User: The target is a VapC family toxin from a type II toxin-antitoxin system of Stappia. Its sequence is: MISGRVYLDANVFIVLAEGQLDARRAPLTHFVAGCASVDQLRPCTCEITLAELLVRPFRDGNDRLVNMYSDWISSQSSWLDVGPVSREALYDAALLRQLHPSLKLPDAIHLSAALGFECRYFLTFDSRLPSNVSLAASRHRRGGKPVELKVEAPTQSVVDFLLDTPQ

The starting design is a 74-residue minibinder: MKLTPEERERIEKRIERISDVQLLLMNDILNRVGSPGSSFTKEEKEEAFRLFFEVQDELDRTKNELARMLEESR

Backbone model:
């Protein structure tokens, strides 16, 4: 059984909230419902996600969506764990960009935040991200062990695996 | 099909109201059913989310039909 936190990229929230007749929503709803039912697994993200989510709603004057995303991406969120971008995450983001030169800074911050939250899985629809992210900064991070993060699209099979639900 | 300006405005406002309700219900179900502290059983939570998103899809189809009426009237 997977325990702990599973990191959600910004595009996951966009599909969940704004994906009109989007087939990708059903696995996401299954995941959220499953996390609510399993005490050991929590969806999570970091506060930079809010900045990404708000651009389009501000442009479109969609105050209701602004309010909902603001409620979601908050340390007070009831269904989602939201953490700050720590200085350690910024340090790790720079290391990730050195290892993956094409990685843009917001993506590097998301990945490093997920590593800092001790996530083993990072869910995104962005196929351009590397499928596996690791930092061998054990000597650098004082733990003596490497950290590794699996980057996956939240398909039905991935969600079923994460929830450890028999089919 | 031709629509008067008043009819077009009513259809546009209906689409907006459906969208507003969809967002309010989404936030409500996440806070009430999606939180770890809720009193629902696992099966109740899963069914509630499944039914909720089925309803959302039907509302999306309704908005698409209304949008098609606006497009056909141009």
């Amino acid at each position: 059984m997977i325990s702990g936190r599973v990191y959600l990229d910004a595009n996951v929230f966009i599909v969940l909230a704004e994906g009109q007749l989007d087939a990708r929503r059903a696995p996401l709803t299954h995941f959220v419902a499953g996390c609510a039912s399993v005490d050991q697994l929590r969806p999570c993200t970091c506060e930079i996600t809010l900045a990404e989510l708000l651009v389009r709603p501000f442009r479109d004057g969609n105050d209701r969506l602004v309010n909902m995303y603001s409620d979601w991406i908050s340390s007070q969120s009831s269904w989602l764990d939201v953490g700050p971008v720590s200085r350690e995450a910024l340090y790790d983001a720079a290391l990730l960009r050195q290892l993956h030169p094409s990685l843009k800074l917001p993506d590097a911050i998301h990945l490093s935040a997920a590593l800092g939250f001790e996530c083993r899985y990072f869910l995104t629809f962005d196929s351009r991200l590397p499928s596996n992210v690791s930092l061998a900064a054990s000597r650098h991070r004082r733990g003596g062990k490497p950290v590794e993060l699996k980057v996956e699209a939240p398909t039905q099979s991935v969600v079923d695996f994460l929830l450890d639900t028999p089919q | 099909m031709k629509l008067t300006p008043e009819e077009r405005e009513r259809i546009e406002k209906r689409i907006e109201r459906i969208s507003d309700v969809q967002l309010l219900l989404m936030n409500d179900i996440l806070n009430r059913v999606g939180s770890p502290g809720s009193s629902f059983t696992k099966e109740e939570k899963e069914e509630a989310f499944r039914l909720f998103f089925e309803v959302q899809d039907e509302l999306d189809r309704t908005k698409n039909e209304l949008a098609r009426m606006l497009e056909e009237s141009r």

Where does it sit on the target?

Advisor: Its two helices cover a largely helical site. The first meets target R64, L65, M68, W72, S78 and W79, while the second runs from the target's Q20 and L21 loop along the helix spanning R25 to S37. Every structure here, and every gain, loss or lack of change, is a computational estimate and not a measurement.

User: What happens in the first trial, with binder mutations L30W and D60N?

Advisor: Predicted affinity falls sharply. Binder L30 originally rests against target W72 and W79, and binder D60 forms a salt bridge with target R25. The variant has no reliable pose. Crowding by tryptophan or loss of the charge could be responsible. The start remains the working design.

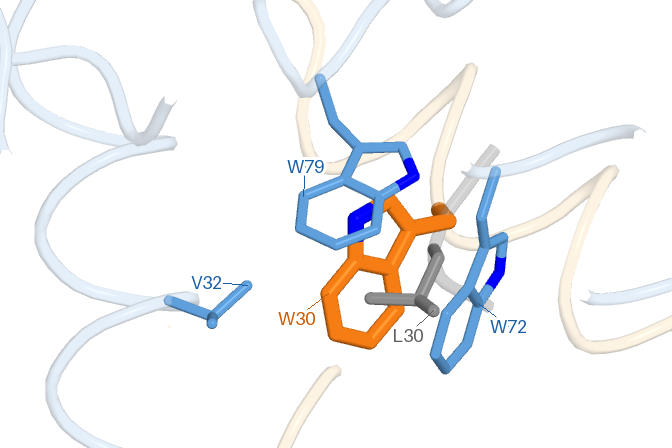
L30W beside target V32, W72 and W79, with the old side chain gray, the new one orange and target residues blue. In every panel, a dashed line is a polar contact in that particular model; a bond that most other predictions lack is treated as absent in the text.

User: What about L24F with F49P?

Advisor: Computed binding is about unchanged, and neither mutation is kept. Binder position 24 loses touch with target R64, while proline at 49 meets target T29 and A33 in place of V32 and A33. Proline usually strains a helix, so its tolerance suggests that the aromatic ring is dispensable here.

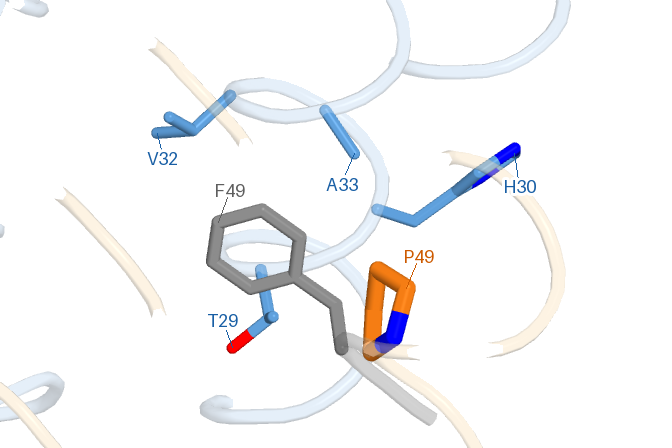
F49P with target T29, H30, V32 and A33.

User: And L23Y with F53Y?

Advisor: The predicted effect is neutral, so the working design stays. Each tyrosine keeps its predecessor's partners: target R64, L65 and M68 for binder position 23, and target R25 and T29 for position 53. The added hydroxyls find no hydrogen bond across the interface.

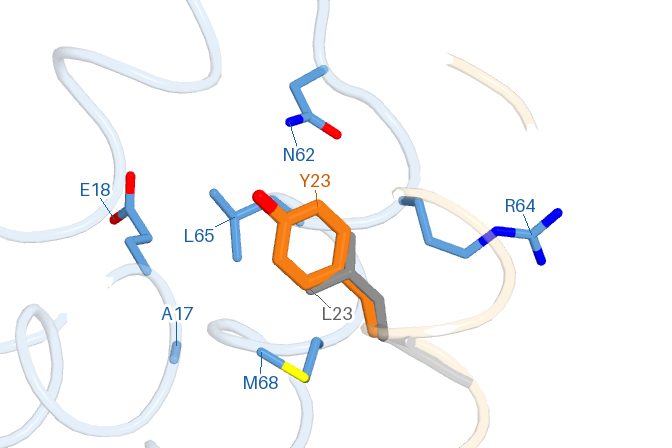
L23Y among target residues including R64, L65 and M68.

User: How do L30K and F49S fare?

Advisor: The modelled interface deteriorates severely, and both are dropped. The binder can no longer be placed with confidence. Polar side chains replace hydrophobic ones that cover target W72, W79, V32 and A33. Burying lysine's charge could be costly, though its effect cannot be separated from the serine's.

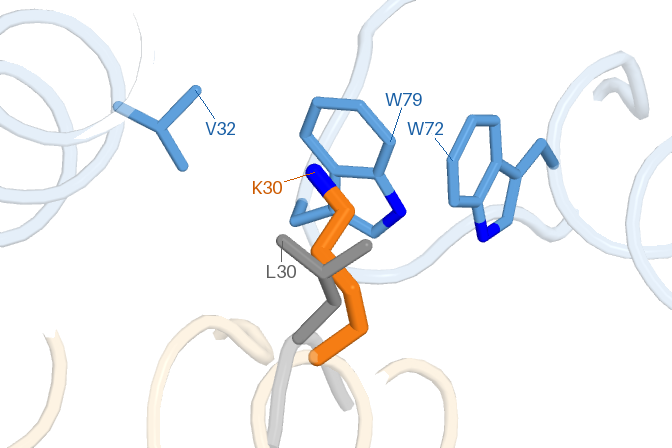
L30K laid onto the earlier design's pose, near target V32, W72 and W79.

User: What does L24K do alone?

Advisor: Predicted affinity rises, and this becomes the working design. Binder L24 leans on target R64, whereas the lysine has no lasting partner. The pose shifts: binder L23 leaves target R64 and L65 for A17, and binder I15 and E16 reach target L21 and Q20, respectively. Repulsion between the lysine and target R64 may encourage the move.

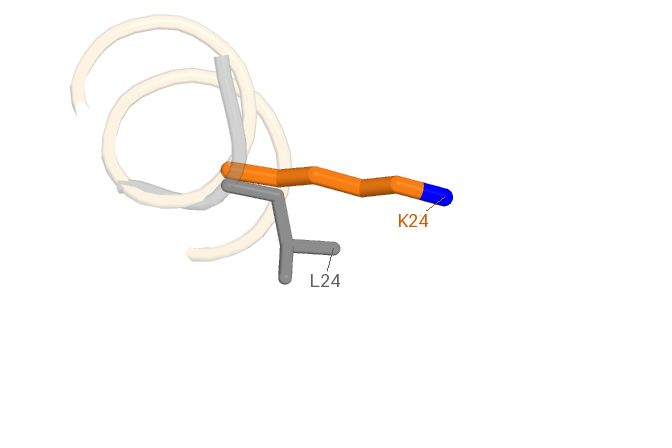
L24K with the old binder laid onto the new pose and no target residue close enough to draw.

User: What follows from I29L?

Advisor: Computed binding goes down, so isoleucine stays. Neither side chain steadily touches the target, yet binder L23 slides back to target R64 and L65, and the new contacts with target A17, Q20 and L21 disappear. Side-chain shape may influence the pose indirectly.

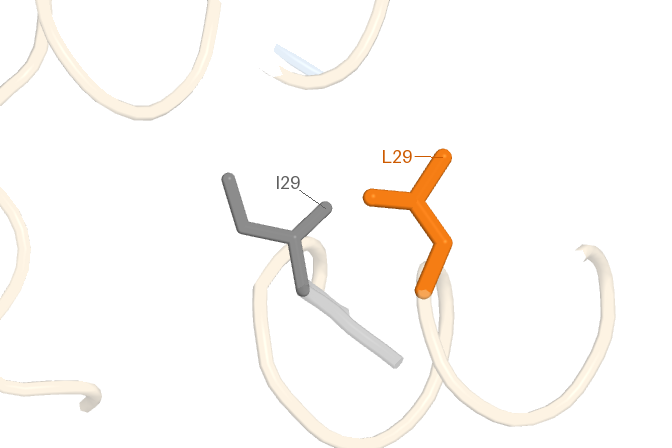
I29L, with no target residue near enough to show.

User: How about N27M and F49V together?

Advisor: The modelled interface improves, and both join the working design. Binder position 27 trades a hydrogen bond to target W72 for packing against W72 and W79. Binder V49 keeps target A33 and S37 but gives up A36. Flexible, nonpolar methionine plausibly suits the tryptophan rings, although either mutation could supply the gain.

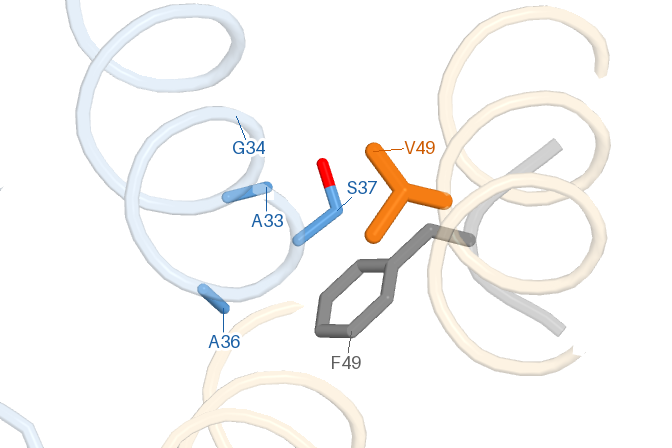
F49V with target A33, G34, A36 and S37.

User: What does L23Y do by itself on this design?

Advisor: It is expected to hurt, and leucine is retained. The tyrosine keeps target M68 and W72 but loses A17, while binder M27 loses target W79. Since this mutation is tolerated alongside F53Y in the starting pose, the larger ring may fit less well in the shifted one.

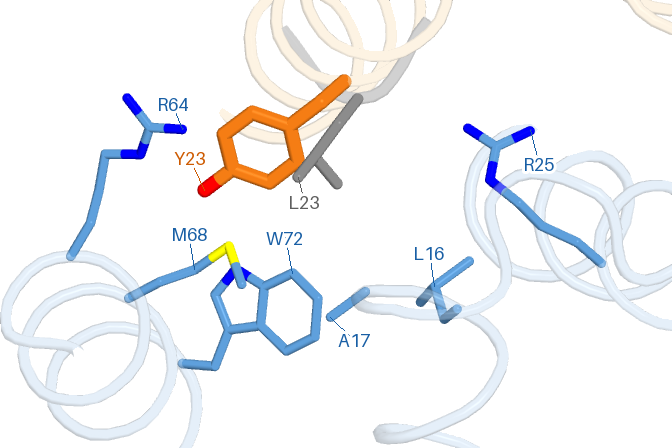
L23Y among target residues including A17, M68 and W72.

User: And Q22N with P36V?

Advisor: Predicted affinity falls, so neither is adopted. Before and after, binder position 22 only grazes target R25, and loop position 36 only grazes target S78. Elsewhere, binder M26 and A67 lose target W72 and L21, respectively. The mutated residues' own contacts do not explain the decline.

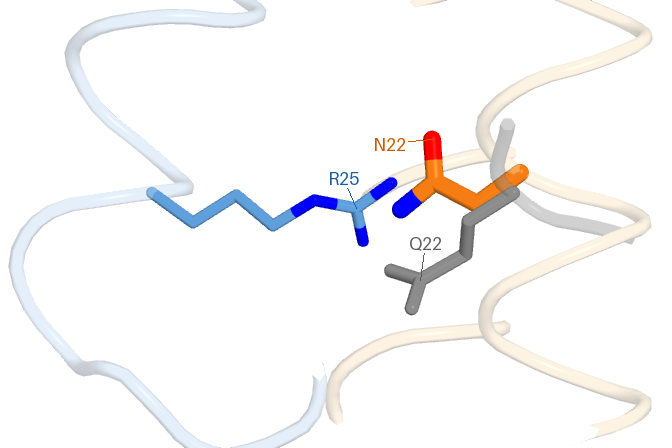
Q22N beside target R25.

User: What comes of D60F and A67L?

Advisor: The predicted effect is strongly negative, and the pair is discarded. Binder F60 settles against target A26, which the aspartate hardly reaches, but L67 only brushes target L21, where alanine packs. The salt bridge from binder D20 to target R64 also goes. Extra bulk may disturb how the second helix sits.

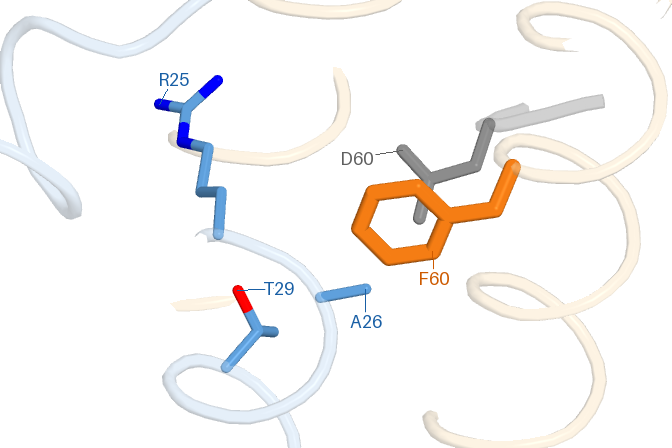
D60F with target R25, A26 and T29.

User: What about A67Y alone?

Advisor: Computed binding goes down, and alanine stays. Tyrosine replaces packing on target L21 with a hydrogen bond to its backbone, while binder D20, M26 and F53 lose contacts with target R64, W72 and A33, respectively. Both replacements at 67 are consistent with a preference for a small residue.

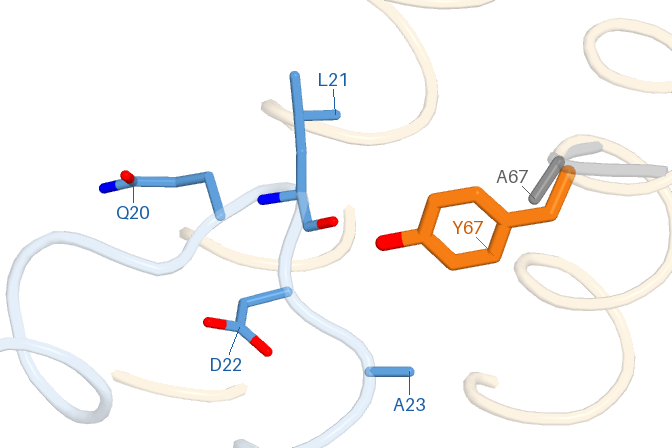
A67Y near target Q20, L21, D22 and A23, with the old binder laid onto the new pose.

User: How does the trial of S19Y and Q56H turn out?

Advisor: Predicted affinity rises, and both enter the working design. Binder S19 touches only target Q20, whereas tyrosine lies against G19, Q20 and R25 and hydrogen bonds to the target backbone at A17 and E18. Binder H56 keeps target T29, adding packing on A26 and a hydrogen bond to R25. These rings combine packing surface with polar groups, which seems to outweigh losing the salt bridge to target R64 and some packing on W72. Their separate shares are unknown.

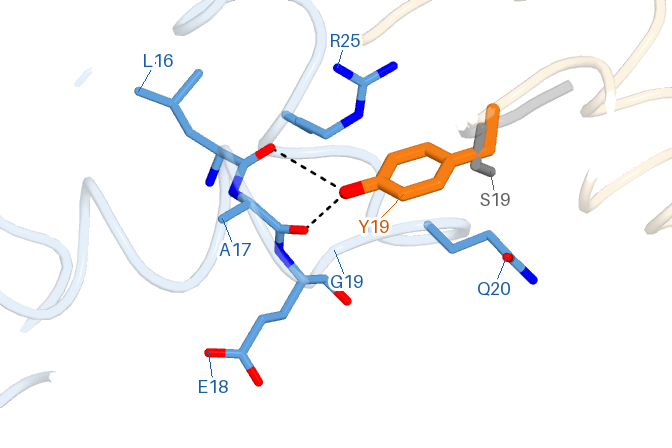
S19Y beside target L16 through Q20 and R25.

User: What happens with M27Q and H56L?

Advisor: The modelled interface deteriorates greatly, so neither is kept. Binder Q27 hydrogen bonds to target W72 instead of packing on it, and touches M68. Binder L56 cannot make histidine's hydrogen bond and scarcely reaches target R25. The pose shifts toward target R64, and binder I15 leaves target Q20 and L21, suggesting that one or both replaced residues help hold the binder in place.

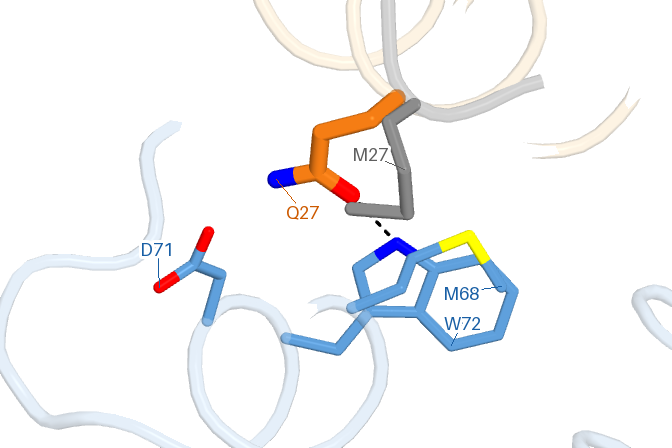
M27Q near target M68, D71 and W72, with the old binder laid onto the new pose.

User: And G34D with K42R?

Advisor: Computed binding drops steeply, leaving the working design as it is. Binder D34 forms a salt bridge with target R42, replacing glycine's backbone hydrogen bond. The binder's new arginine pairs with target D39, where lysine has no steady partner. However, binder N31 loses its hydrogen bond to target S78, and binder V33 leaves target A36. Salt bridges may repay too little to cover that disruption.

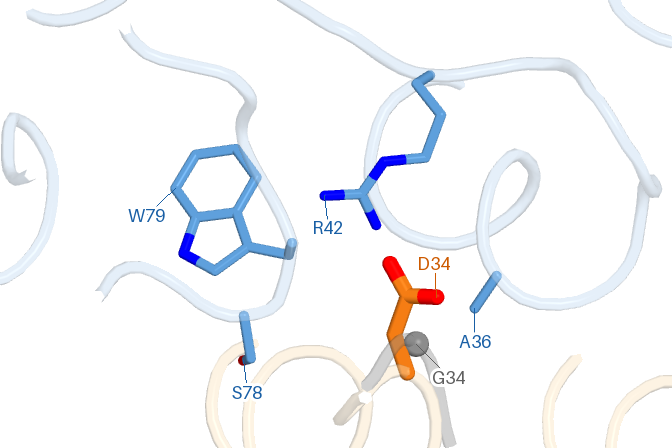
G34D with target A36, R42, S78 and W79.

User: What is the effect of V49I and F53K?

Advisor: The pair is expected to hurt and is set aside. Binder I49 adds target G34 and A36 to valine's contacts, and K53 meets target H30 as phenylalanine does. Binder I15 and V33 lose target L21 and A36, respectively. Lysine may be a poorer partner for the histidine ring, but the contacts leave the cause open.

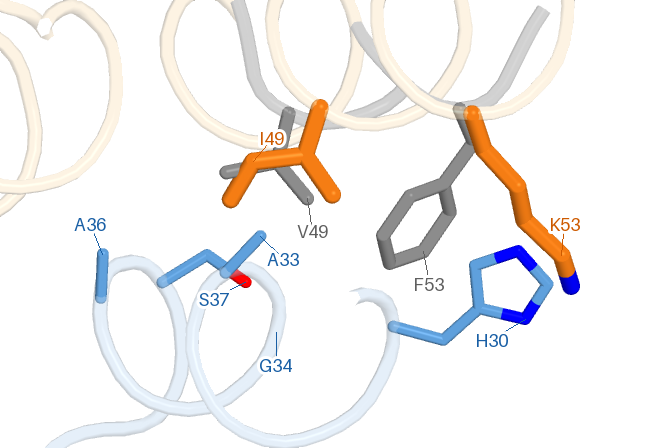
V49I and F53K with target H30, A33, G34, A36 and S37.

User: How about F52T and D57S?

Advisor: Predicted affinity falls a long way, and both are rejected. In the working design, binder F52 covers target T29 and A33, and binder D57 hydrogen bonds to target H30. The shorter replacements may fail to reach these partners, but the variant gives no dependable pose to inspect.

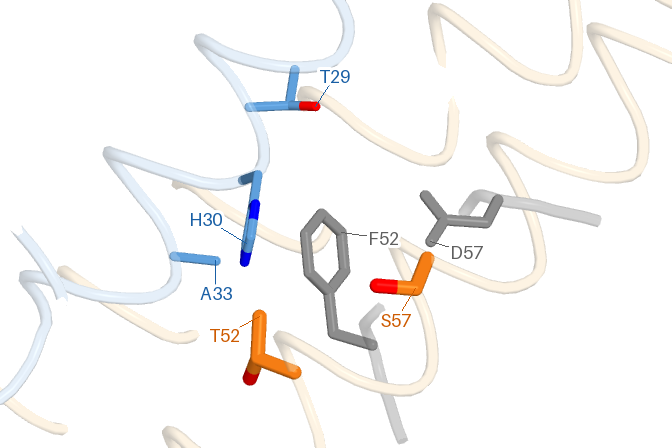
F52T and D57S with target T29, H30 and A33.

User: What do E46N and D57E do?

Advisor: Their predicted effect is heavily negative, so neither carries forward. Binder position 46 only skims target S37 in either form. Glutamate at 57 keeps aspartate's charge but loses the hydrogen bond to target H30, hinting that length matters, although E46N may contribute.

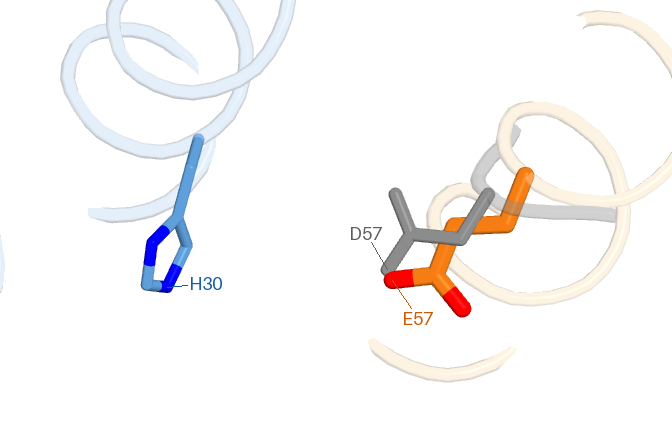
D57E beside target H30.

User: And M26N with N31L?

Advisor: Computed binding goes far down, and the working design stands. Binder M26 nestles against target L16, T29 and V32. Asparagine loses L16, bonds to the backbone of T29 and touches V32 and A33. Binder L31 cannot keep the hydrogen bond to target S78. The pose shifts, and binder Y19 loses its bonds to target A17 and E18. Each mutation plausibly puts unsuitable polarity at its position.

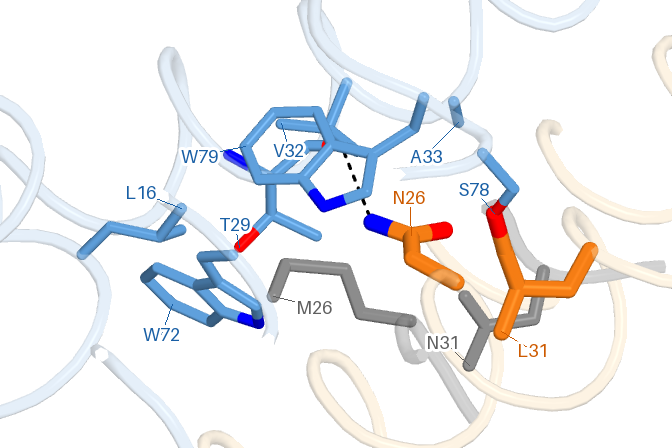
M26N and N31L among target residues including L16, T29, V32 and S78.

User: Which design is best overall?

Advisor: The one carrying S19Y, L24K, N27M, F49V and Q56H. Its predicted binding is far better than the start's, and its interface is modelled with confidence. Its sequence is: MKLTPEERERIEKRIERIYDVQLKLMMDILNRVGSPGSSFTKEEKEEAVRLFFEVHDELDRTKNELARMLEESR

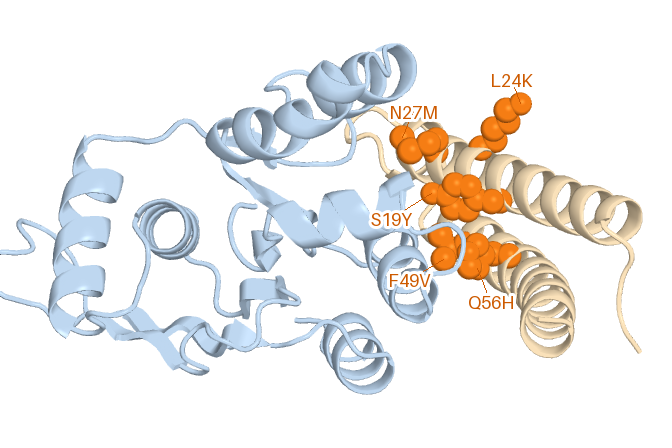
The whole final complex, with the target pale blue, the binder pale orange and side chains that differ from the start as orange spheres.

User: What does this target want from a binder?

Advisor: On the binder's first helix, the predictions favor a hydrophobic center: M26 against target L16, T29 and V32, M27 against target W72, and L30 against target V32 and W79. Hydrogen bonds flank it, from binder Y19 to the target backbone at A17 and E18, from binder N31 to target S78, and from the backbone of binder G34 to target R42. Lysine is preferred to leucine at binder position 24, apparently through its effect on the pose.

On the second helix, they favor nonpolar V49, F52 and F53 along the target's T29 to S37 stretch, with binder H56 and D57 hydrogen bonding to target R25 and H30, respectively. A small residue at binder position 67 suits target L21.

Many of these preferences rest on paired mutations and remain tentative. With that caution, the predictions argue against polar residues in the hydrophobic center, extra bulk at binder positions 30 and 67, and trading existing hydrogen bonds for salt bridges. They also discourage assuming that conservative swaps, such as I29L or D57E, are harmless.